A tyrosine in a loop of the DUF3828 domain-containing protein from Enterobacteriaceae sits at the center of this site, touched by both chains of an antibody Fv. All structures and binding outcomes here come from computed interfaces, and none has been tested by experiment.

Target sequence: MAGHSDPIERAVKFNSWYVNQINKDIFPITDGNEIDKYVTASTMKKLRHAQDPRYADEEFYEADIFLKAQYVGDDWPQNVTAIAGDTDPVCVNVYIAFGKKKDHIVIDCMVKEDNLWKVQSVSAVEFSRNLTIPN

Starting design: VH: EVQLVESGGGLVQPDGSLRLSCAVSGYFSFSKDFMNWIRQAPGKGLEWVASVYTGSDEAYNPSVKGRITISRDDSKNTFYLQMNSLRAEDTAVYYCARQVPGSSGSYIAVWGQGTLVTVSS VL: DIQLTQSPSSLSASVGDRVTITCRASQSISGNLFGFFNWYQQKPGKAPKLLIYAETRLQSGVPSRFSGSGSGTDFTLTISSLQPEDFATYYCQQKYFNKTTFGQGTKVEIK

Here is the predicted structure of the unmutated complex.
């Protein structure tokens, strides 16, 4: 398909939509299927599996997977911004900042699935400049 | 053993302003812990007012948004609640409260003793 | 905007009674990873104290006579054998991300 959305535009669209869904008391992972337009099937399978009480001990999350927080800042719904990007062998990585101060940042690993850029995974940016990534 | 001590309450006229403080003693991580202001009108139940999270992220009850600002000063281990354009319905005991985040539960573990704000003409 | 309604608003009971307090949410929080339901106890002139978190989990130092149950929109706090120190007001709380709503309270009094 020619003229498709770029991964940066898709990442911003997803995060803006996701934050606004949470603000409406909708949990997109379990409430309907709209999130499947933005997130890969393999990731959604894992996340929906983690919501099943029978498997709660297998997956243990300290924060929401996409926001890397247990909260939504009041100014986030209107302030979702791509601030940087890079590419590695797996992903186009898009750095998404939330809020006017742009100090809450996540990294979306964007991959192409069925000719659409979708989120495969999300990483947190630590407060310190020393990012530790387990191999 | 975290302790929270509120101060700055008192009598204020309608449309007036007041700044509440919450001093934190004992172990507390401003980079990891969440802090809340929760109020209780006389004879009434509990109402969430505002929260400040890690970094500079904050959130407000819609009923107070635009009139109330939460902030913190990490160097003084102190939280603030700036209250403007006060109304009679803002009369309450105001608690600061430490929230424990986590996937196994998110709850208010530690409460201060409260400080009374009275808005009357 | 989720609202919580507690029932009853007040009750009278004797030491040793089984007490049940219910809390109904205007919409379900079941199955949400960061949706939580908590119970607090408050005595006159004191700040609230956590009893139950995440629907059923007992806070450290809280007697085992307290238990929580429920899912979806209907949640229950049970005191299996009421003690003199349990005469207080009880609040339910729903938390979804940063959104926090409290029930209006249930006062438990000596019969």
């Amino acid at each position: 398909m020619a003229g498709h959305s770029d991964p940066i535009e898709r990442a911003v669209k997803f995060n803006s939509w996701y934050v606004n869904q949470i603000n409406k008391d909708i949990f997109p992972i379990t409430d309907g299927n709209e999130i499947d337009k933005y997130v890969t099937a393999s990731t959604m399978k894992k996340l929906r599996h983690a919501q099943d009480p029978r498997y709660a001990d297998e997956e243990f999350y300290e924060a929401d997977i996409f926001l890397k927080a247990q909260y939504v800042g009041d100014d986030w719904p209107q302030n979702v911004t791509a601030i940087a990007g890079d590419t590695d062998p797996v992903c186009v990585n898009v750095y998404i900042a939330f809020g006017k101060k742009k100090d809450h940042i996540v990294i979306d690993c964007m991959v192409k699935e069925d000719n659409l850029w979708k989120v495969q995974s999300v990483s947190a940016v630590e407060f310190s400049r020393n990012l530790t990534i387990p191999n | 053993e975290v302790q929270l001590v509120e101060s700055g309450g008192g009598l204020v006229q309608p449309d007036g302003s007041l700044r509440l403080s919450c001093a934190v003693s004992g172990y507390f991580s401003f980079s990891k812990d969440f802090m809340n202001w929760i109020r209780q009108a006389p004879g009434k139940g509990l109402e969430w007012v505002a929260s400040v999270y890690t970094g500079s992220d904050e959130a407000y009850n819609p009923s107070v948004k635009g009139r109330i600002t939460i902030s913190r000063d990490d160097s003084k281990n102190t939280f603030y609640l700036q209250m403007n354009s006060l109304r009679a319905e803002d009369t309450a005991v105001y608690y600061c409260a430490r929230q424990v985040p986590g996937s196994s539960g998110s709850y208010i573990a530690v409460w201060g003793q409260g400080t009374l704000v009275t808005v009357s003409s | 905007d989720i609202q919580l309604t507690q029932s009853p608003s007040s009750l009278s009971a004797s030491v040793g009674d089984r007490v049940t307090i219910t809390c109904r949410a205007s919409q379900s929080i079941s199955g949400n990873l960061f949706g939580f339901f908590n119970w607090y106890q408050q005595k006159p002139g004191k700040a609230p104290k956590l009893l139950i978190y995440a629907e059923t989990r007992l806070q450290s130092g809280v007697p085992s006579r307290f238990s929580g149950s429920g899912s979806g929109t209907d949640f229950t706090l049970t005191i299996s054998s009421l003690q003199p120190e349990d005469f207080a007001t009880y609040y339910c709380q729903q938390k979804y991300f940063n959104k926090t709503t409290f029930g209006q309270g249930t006062k438990v009094e000596i019969k």

That tyrosine is target Y71. Binder residues carry the prefix VH or VL, and all others belong to the target. Numbering is sequential along each chain rather than by an antibody scheme. Each mutant is made from, and compared with, the baseline: the best design so far.

## Mutant 1: CDR-H2 and CDR-L1

What do VH T54->P, VH Y60->F and VL Q27->M do together?

Predicted binding is about the same, so the baseline stays. VH P54 rests against Y71 instead of hydrogen bonding to it, VH F60 keeps the backbone bond to D74, and VL M27 lies more closely against D25. Elsewhere, new packing may offset losses that include the salt bridge from VH K65 to D74.

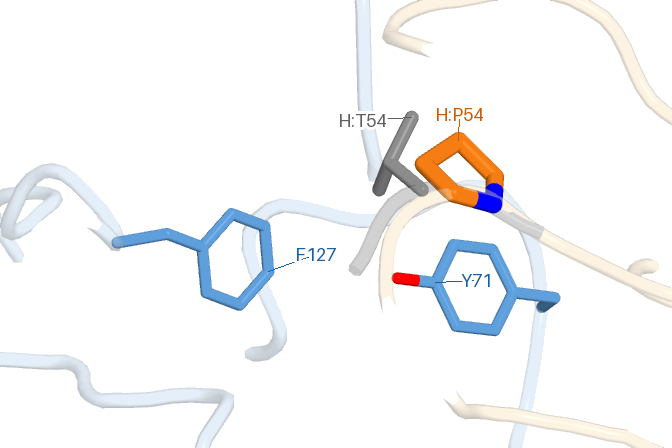
VH T54->P is shown with target Y71 and F127, the old side chain gray, the new one orange and the target residues blue. In every panel, a dashed line is a polar contact in that particular model; the discussion ignores those that don't recur across predictions.

## Mutant 2: Three polar positions

How does the design respond to VH D57->Q, VL N32->H and VL N98->Y?

Computed binding goes down sharply, and the mutant is dropped. In the baseline, VH D57 hydrogen bonds to Y71 and W76, VL N32 to T30, and VL N98 to the V72 backbone. The mutant cannot be placed reliably on the target, so its contacts cannot identify the cause.

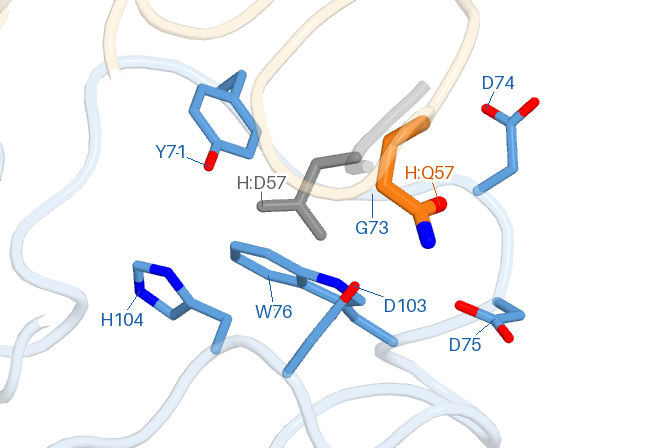
VH D57->Q is shown with target Y71, W76 and D103.

## Mutant 3: A hydroxyl in CDR-L3

Does VL Y96->F make a difference?

Predicted binding is stronger, and this becomes the baseline. The ring still lies against I22, D25 and F27, although the hydrogen bond to the I26 backbone is gone. This partly hydrophobic patch may prefer a plain ring, with that bond failing to repay the cost of taking a hydroxyl out of water.

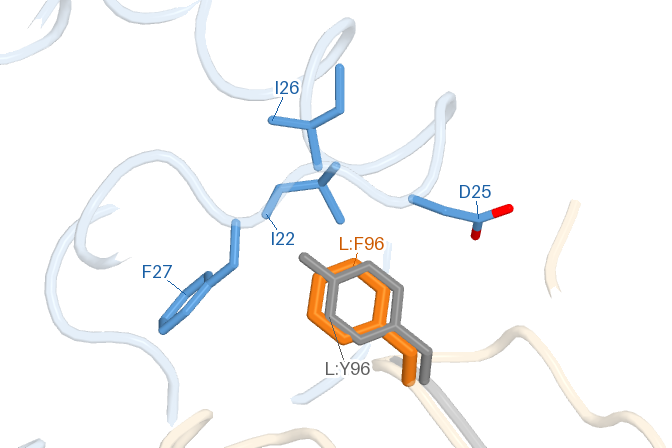
VL Y96->F is shown with target I22, D25, I26 and F27.

## Mutant 4: A ring in CDR-H1

What follows from VH F34->M?

The mutation is predicted to be harmless, but is not kept. The ring leans on Y71, whereas methionine only grazes Q70. With several other residues around Y71, this one contact seems dispensable.

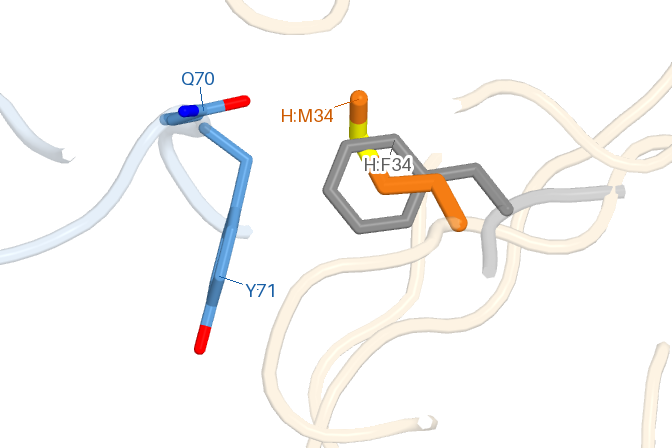
VH F34->M is shown with target Q70 and Y71.

## Mutant 5: CDR-H3 and CDR-L2

Where do VH P101->D, VH G102->A and VL R57->L take the design?

Computed binding holds level, and the baseline stands. VH D101 makes fuller contact with Q70, but VH A102, like the glycine, only skims the target. VL position 57 has no consistent contact either way.

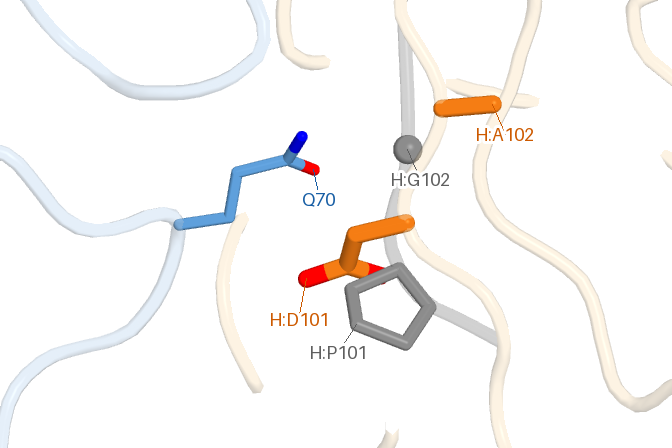
VH G102->A and VH P101->D are shown with target Q70.

## Mutant 6: Two VL phenylalanines

What happens with VL F34->Y and VL F96->L?

Predicted binding is much weaker, and both are discarded. VL F34 covers E62, A63, D64 and Q70, while tyrosine keeps only D64. VL L96 holds F27 but loses I22 and D25. Both patches lose packing, so either mutation could be responsible.

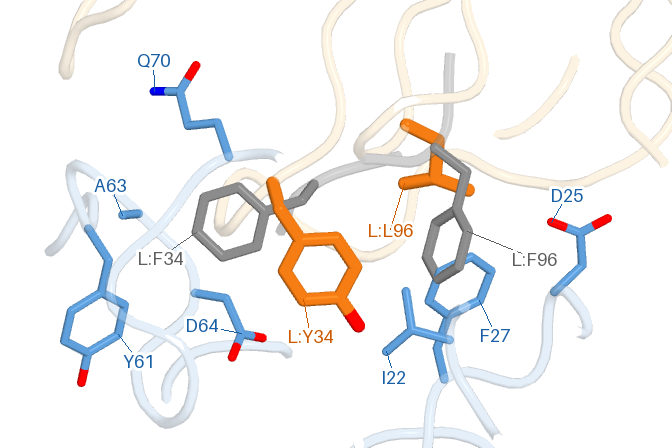
VL F34->Y and VL F96->L are shown with target I22, F27, D64 and Q70.

## Mutant 7: Small VH residues

Do VH S56->A, VH G102->S and VH S104->V shift the prediction?

Computed binding hardly moves, and none is retained. VH A56 gives up contact with K101 and a hydrogen bond to D103, while VH S102 gains a backbone bond to Q70, perhaps in compensation. VH position 104 remains without a steady partner.

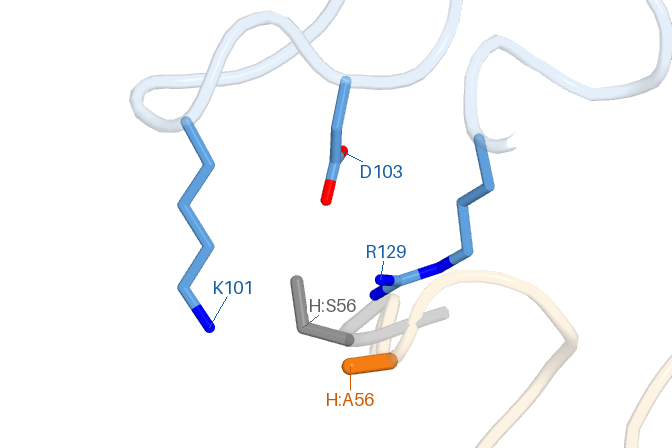
VH S56->A is shown with target K101, D103 and R129.

## Mutant 8: CDR-L1 and CDR-L3

How do VL G31->S, VL F97->L and VL N98->Y fare?

The set is predicted to be very harmful and is rejected. VL G31 is peripheral, but VL F97 spans I22, F27, D64, Q70 and Y71, and VL N98 meets Y71 and V72. No dependable bound structure emerges. Sharing VL N98->Y with mutant 2 makes bulk at that position a suspect, though an unproven one.

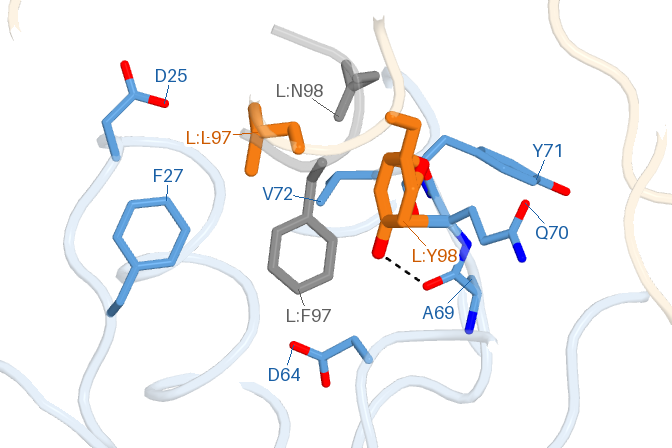
VL F97->L and VL N98->Y are shown with target F27, D64, Y71 and V72.

## Mutant 9: Proline in CDR-H2

What does VH T54->P do alone?

Predicted binding is essentially unchanged, and the baseline stays. Proline loses the threonine's hydrogen bond and merely brushes Y71, suggesting that this bond contributes little.

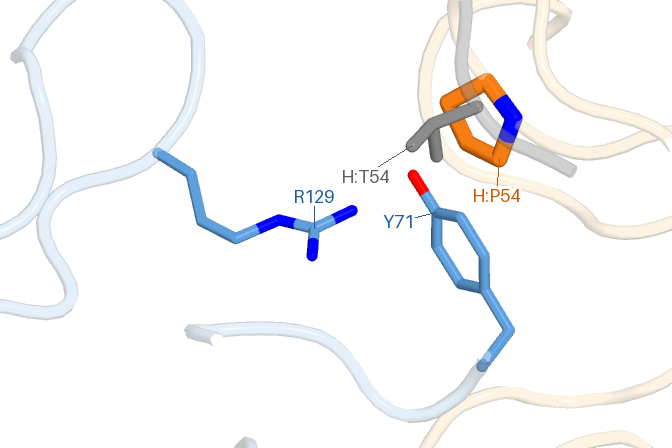
VH T54->P is shown with target Y71 and R129.

## Mutant 10: Aspartate in CDR-H2

What is the effect of VH Y60->D?

It is predicted to be harmless and is not carried forward. The hydrogen bond to D74 uses the binder's backbone, so it survives the swap. That may explain why a new negative charge near D74 is tolerated.

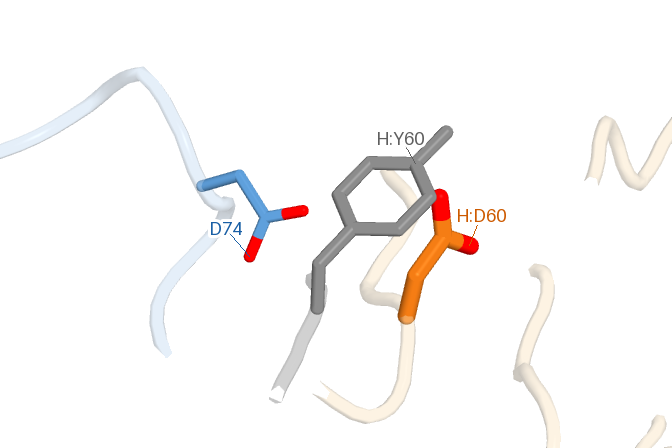
VH Y60->D is shown with target D74.

## Mutant 11: A CDR-L1 pair

What comes of combining VL G31->P and VL F34->M?

Computed binding stays about level, so neither is kept. VL P31 remains peripheral. VL M34 holds A63, D64 and Q70 and trades E62 for F27, so a flexible nonpolar chain can apparently stand in for the ring.

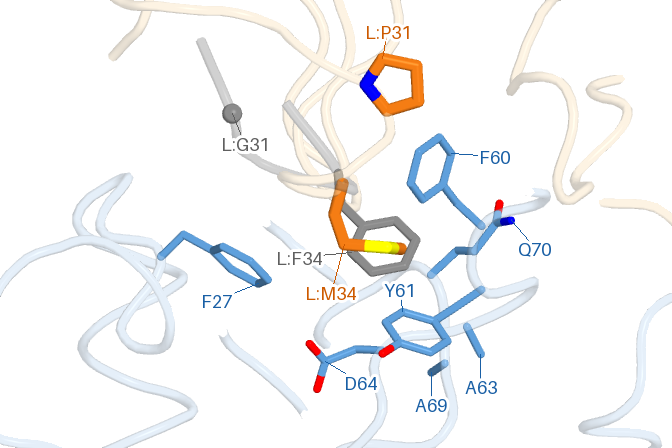
VL F34->M and VL G31->P are shown with target F27, F60, D64 and Q70.

## Mutant 12: CDR-H2 and CDR-L3

How does the interface take VH S56->W, VH D57->I and VL F96->R?

Predicted binding is far weaker, and the baseline is retained. VH W56 loses K101 and D103. VH I57 still touches Y71 and W76 but lacks the hydrogen bonds to them. VL R96 keeps only F27, forming no salt bridge with D25. The lost packing echoes VL L96, though the three effects cannot be separated.

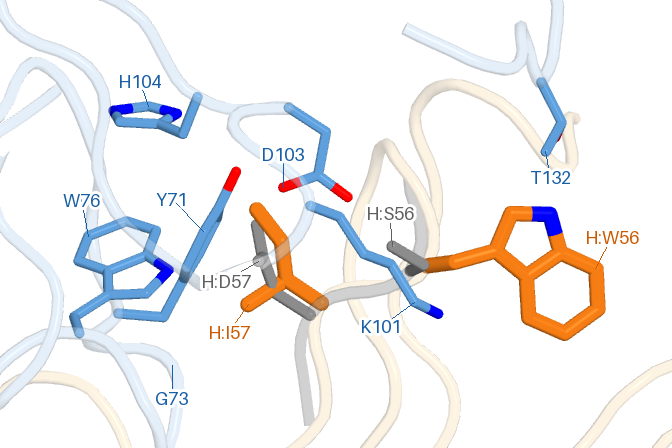
VH D57->I and VH S56->W are shown with target Y71, W76, K101 and D103.

## Mutant 13: Three loops

What results from VH T54->P, VL F34->M and VL F97->Y?

Computed binding goes up, and all three enter the baseline. VL Y97 keeps the ring's contacts and adds a hydrogen bond to D64, whose carboxylate suits a hydroxyl donor. VL M34 trades E62 for Y61, and VH P54 loses the bond to Y71. The new bond is a plausible explanation, since the other two mutations appear in neutral mutants, but no mutant isolates it.

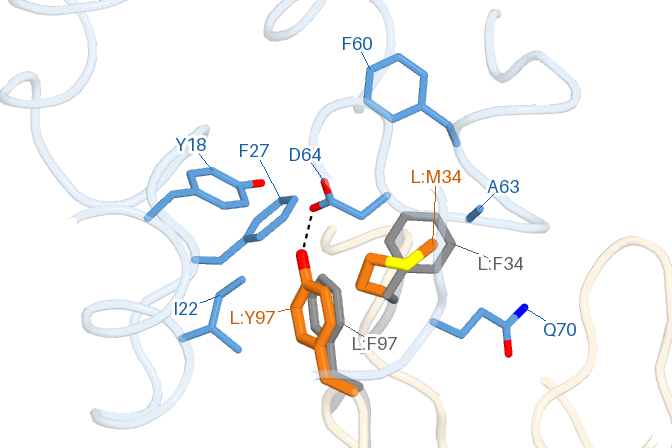
VL F97->Y and VL F34->M are shown with target I22, F27, D64 and Q70.

## Mutant 14: A methyl in CDR-H3

Does VH G102->A matter by itself?

It is predicted to be helpful and joins the baseline. Glycine only grazes E62, whereas alanine sits against Q70 and hydrogen bonds to it through its backbone. Elsewhere, VL gains contacts with E58 and F60 as VH loses bonds to D103 and W76. Alanine may steady the loop, but its presence in neutral mutant 5 suggests that the benefit depends on the surrounding residues.

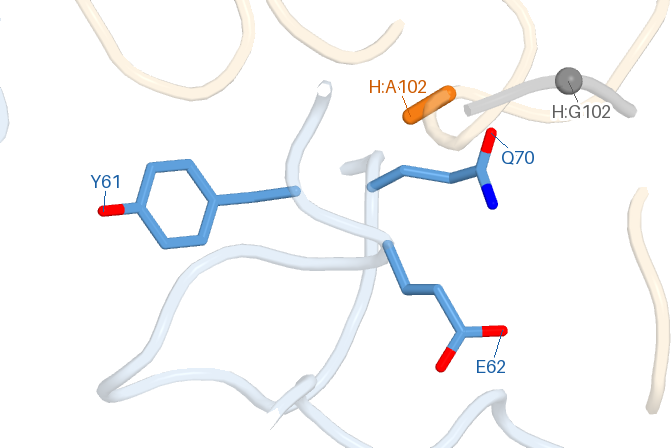
VH G102->A is shown with target Y61, E62 and Q70, the old binder overlaid on the new pose.

## Mutant 15: Arginine in CDR-H2

What does VH G55->R bring?

Predicted binding is much the same, so glycine stays. Arginine adds packing against D103 and hydrogen bonds with K101 and D103. These contacts do not explain the flat result.

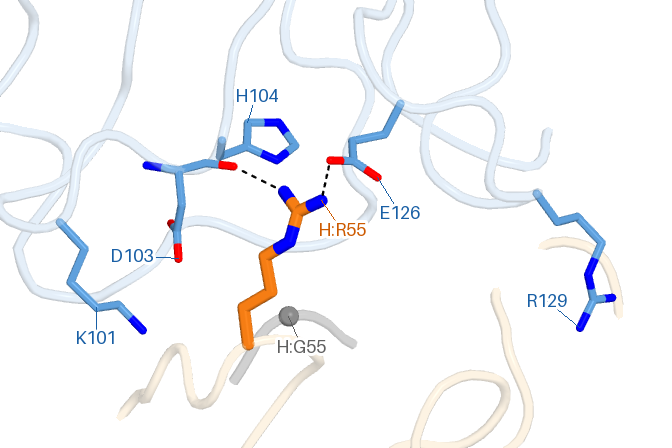
VH G55->R is shown with target K101, D103 and H104.

## Mutant 16: VL framework and CDR-L3

How do VL Y53->I and VL N98->K play out?

Computed binding goes down steeply, and the pair is dropped. In the baseline, VL Y53 lies against F60, and VL N98 against Y71 with a bond to V72. The mutant has no trustworthy pose. Lysine may crowd the Y71 loop, but removing the ring beside F60 could also matter.

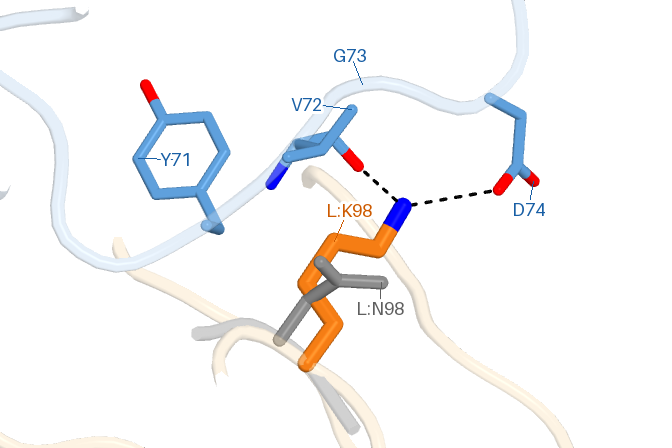
VL N98->K is shown with target Y71, V72, G73 and D74.

## Mutant 17: Shorter VL side chains

What changes with VL L33->G and VL N98->S?

Predicted binding is stronger, and both are kept. VL S98 stops packing against Y71 but preserves the bond to the V72 backbone. VL G33 gives up leucine's packing against F27, Q51, Y61, D64 and I65. Meanwhile, VH D57 regains its bond to W76 and VL N32 settles against Q51. Smaller residues may let their neighbors fit better, though neither mutation can be credited alone.

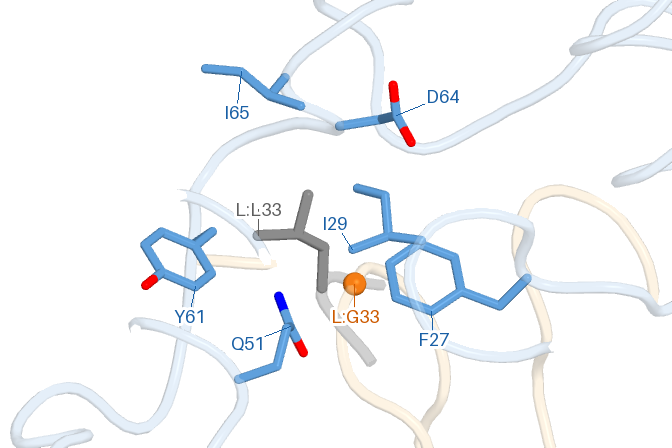
VL L33->G is shown with target F27, Q51, Y61, D64 and I65.

## What the target asks of a binder

Mutant 17 is the best design overall, with a confidently modelled interface and much stronger predicted binding than the start. It carries VH T54->P, VH G102->A, VL L33->G, VL F34->M, VL Y96->F, VL F97->Y and VL N98->S.

Final design: VH: EVQLVESGGGLVQPDGSLRLSCAVSGYFSFSKDFMNWIRQAPGKGLEWVASVYPGSDEAYNPSVKGRITISRDDSKNTFYLQMNSLRAEDTAVYYCARQVPASSGSYIAVWGQGTLVTVSS VL: DIQLTQSPSSLSASVGDRVTITCRASQSISGNGMGFFNWYQQKPGKAPKLLIYAETRLQSGVPSRFSGSGSGTDFTLTISSLQPEDFATYYCQQKFYSKTTFGQGTKVEIK

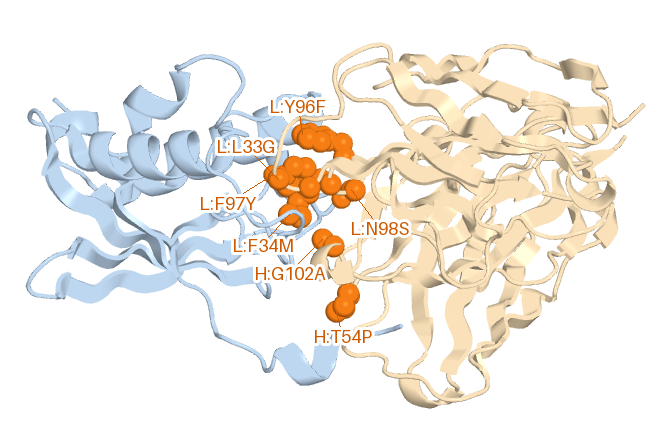
The final complex is shown with the target pale blue, the binder pale orange and the side chains that differ from the start as orange spheres.

The predictions favor an interface built around CDR-L3: a plain aromatic ring at VL 96 against I22 and F27, a tyrosine at VL 97 reaching D64, and a small polar residue at VL 98 bonding to the V72 backbone. Beside Q70, they favor phenylalanine or methionine at VL 34 and, in the final setting, alanine at VH 102. Polar VH D57 holds Y71 and W76, while VH 34, 54, 55 and 60 tolerate the substitutions tried.

They disfavor long or bulky residues at VL 98, leucine or arginine at VL 96, and replacing VH D57, although each warning rests on mutants with several mutations. Extra contacts alone do not guarantee stronger predicted binding.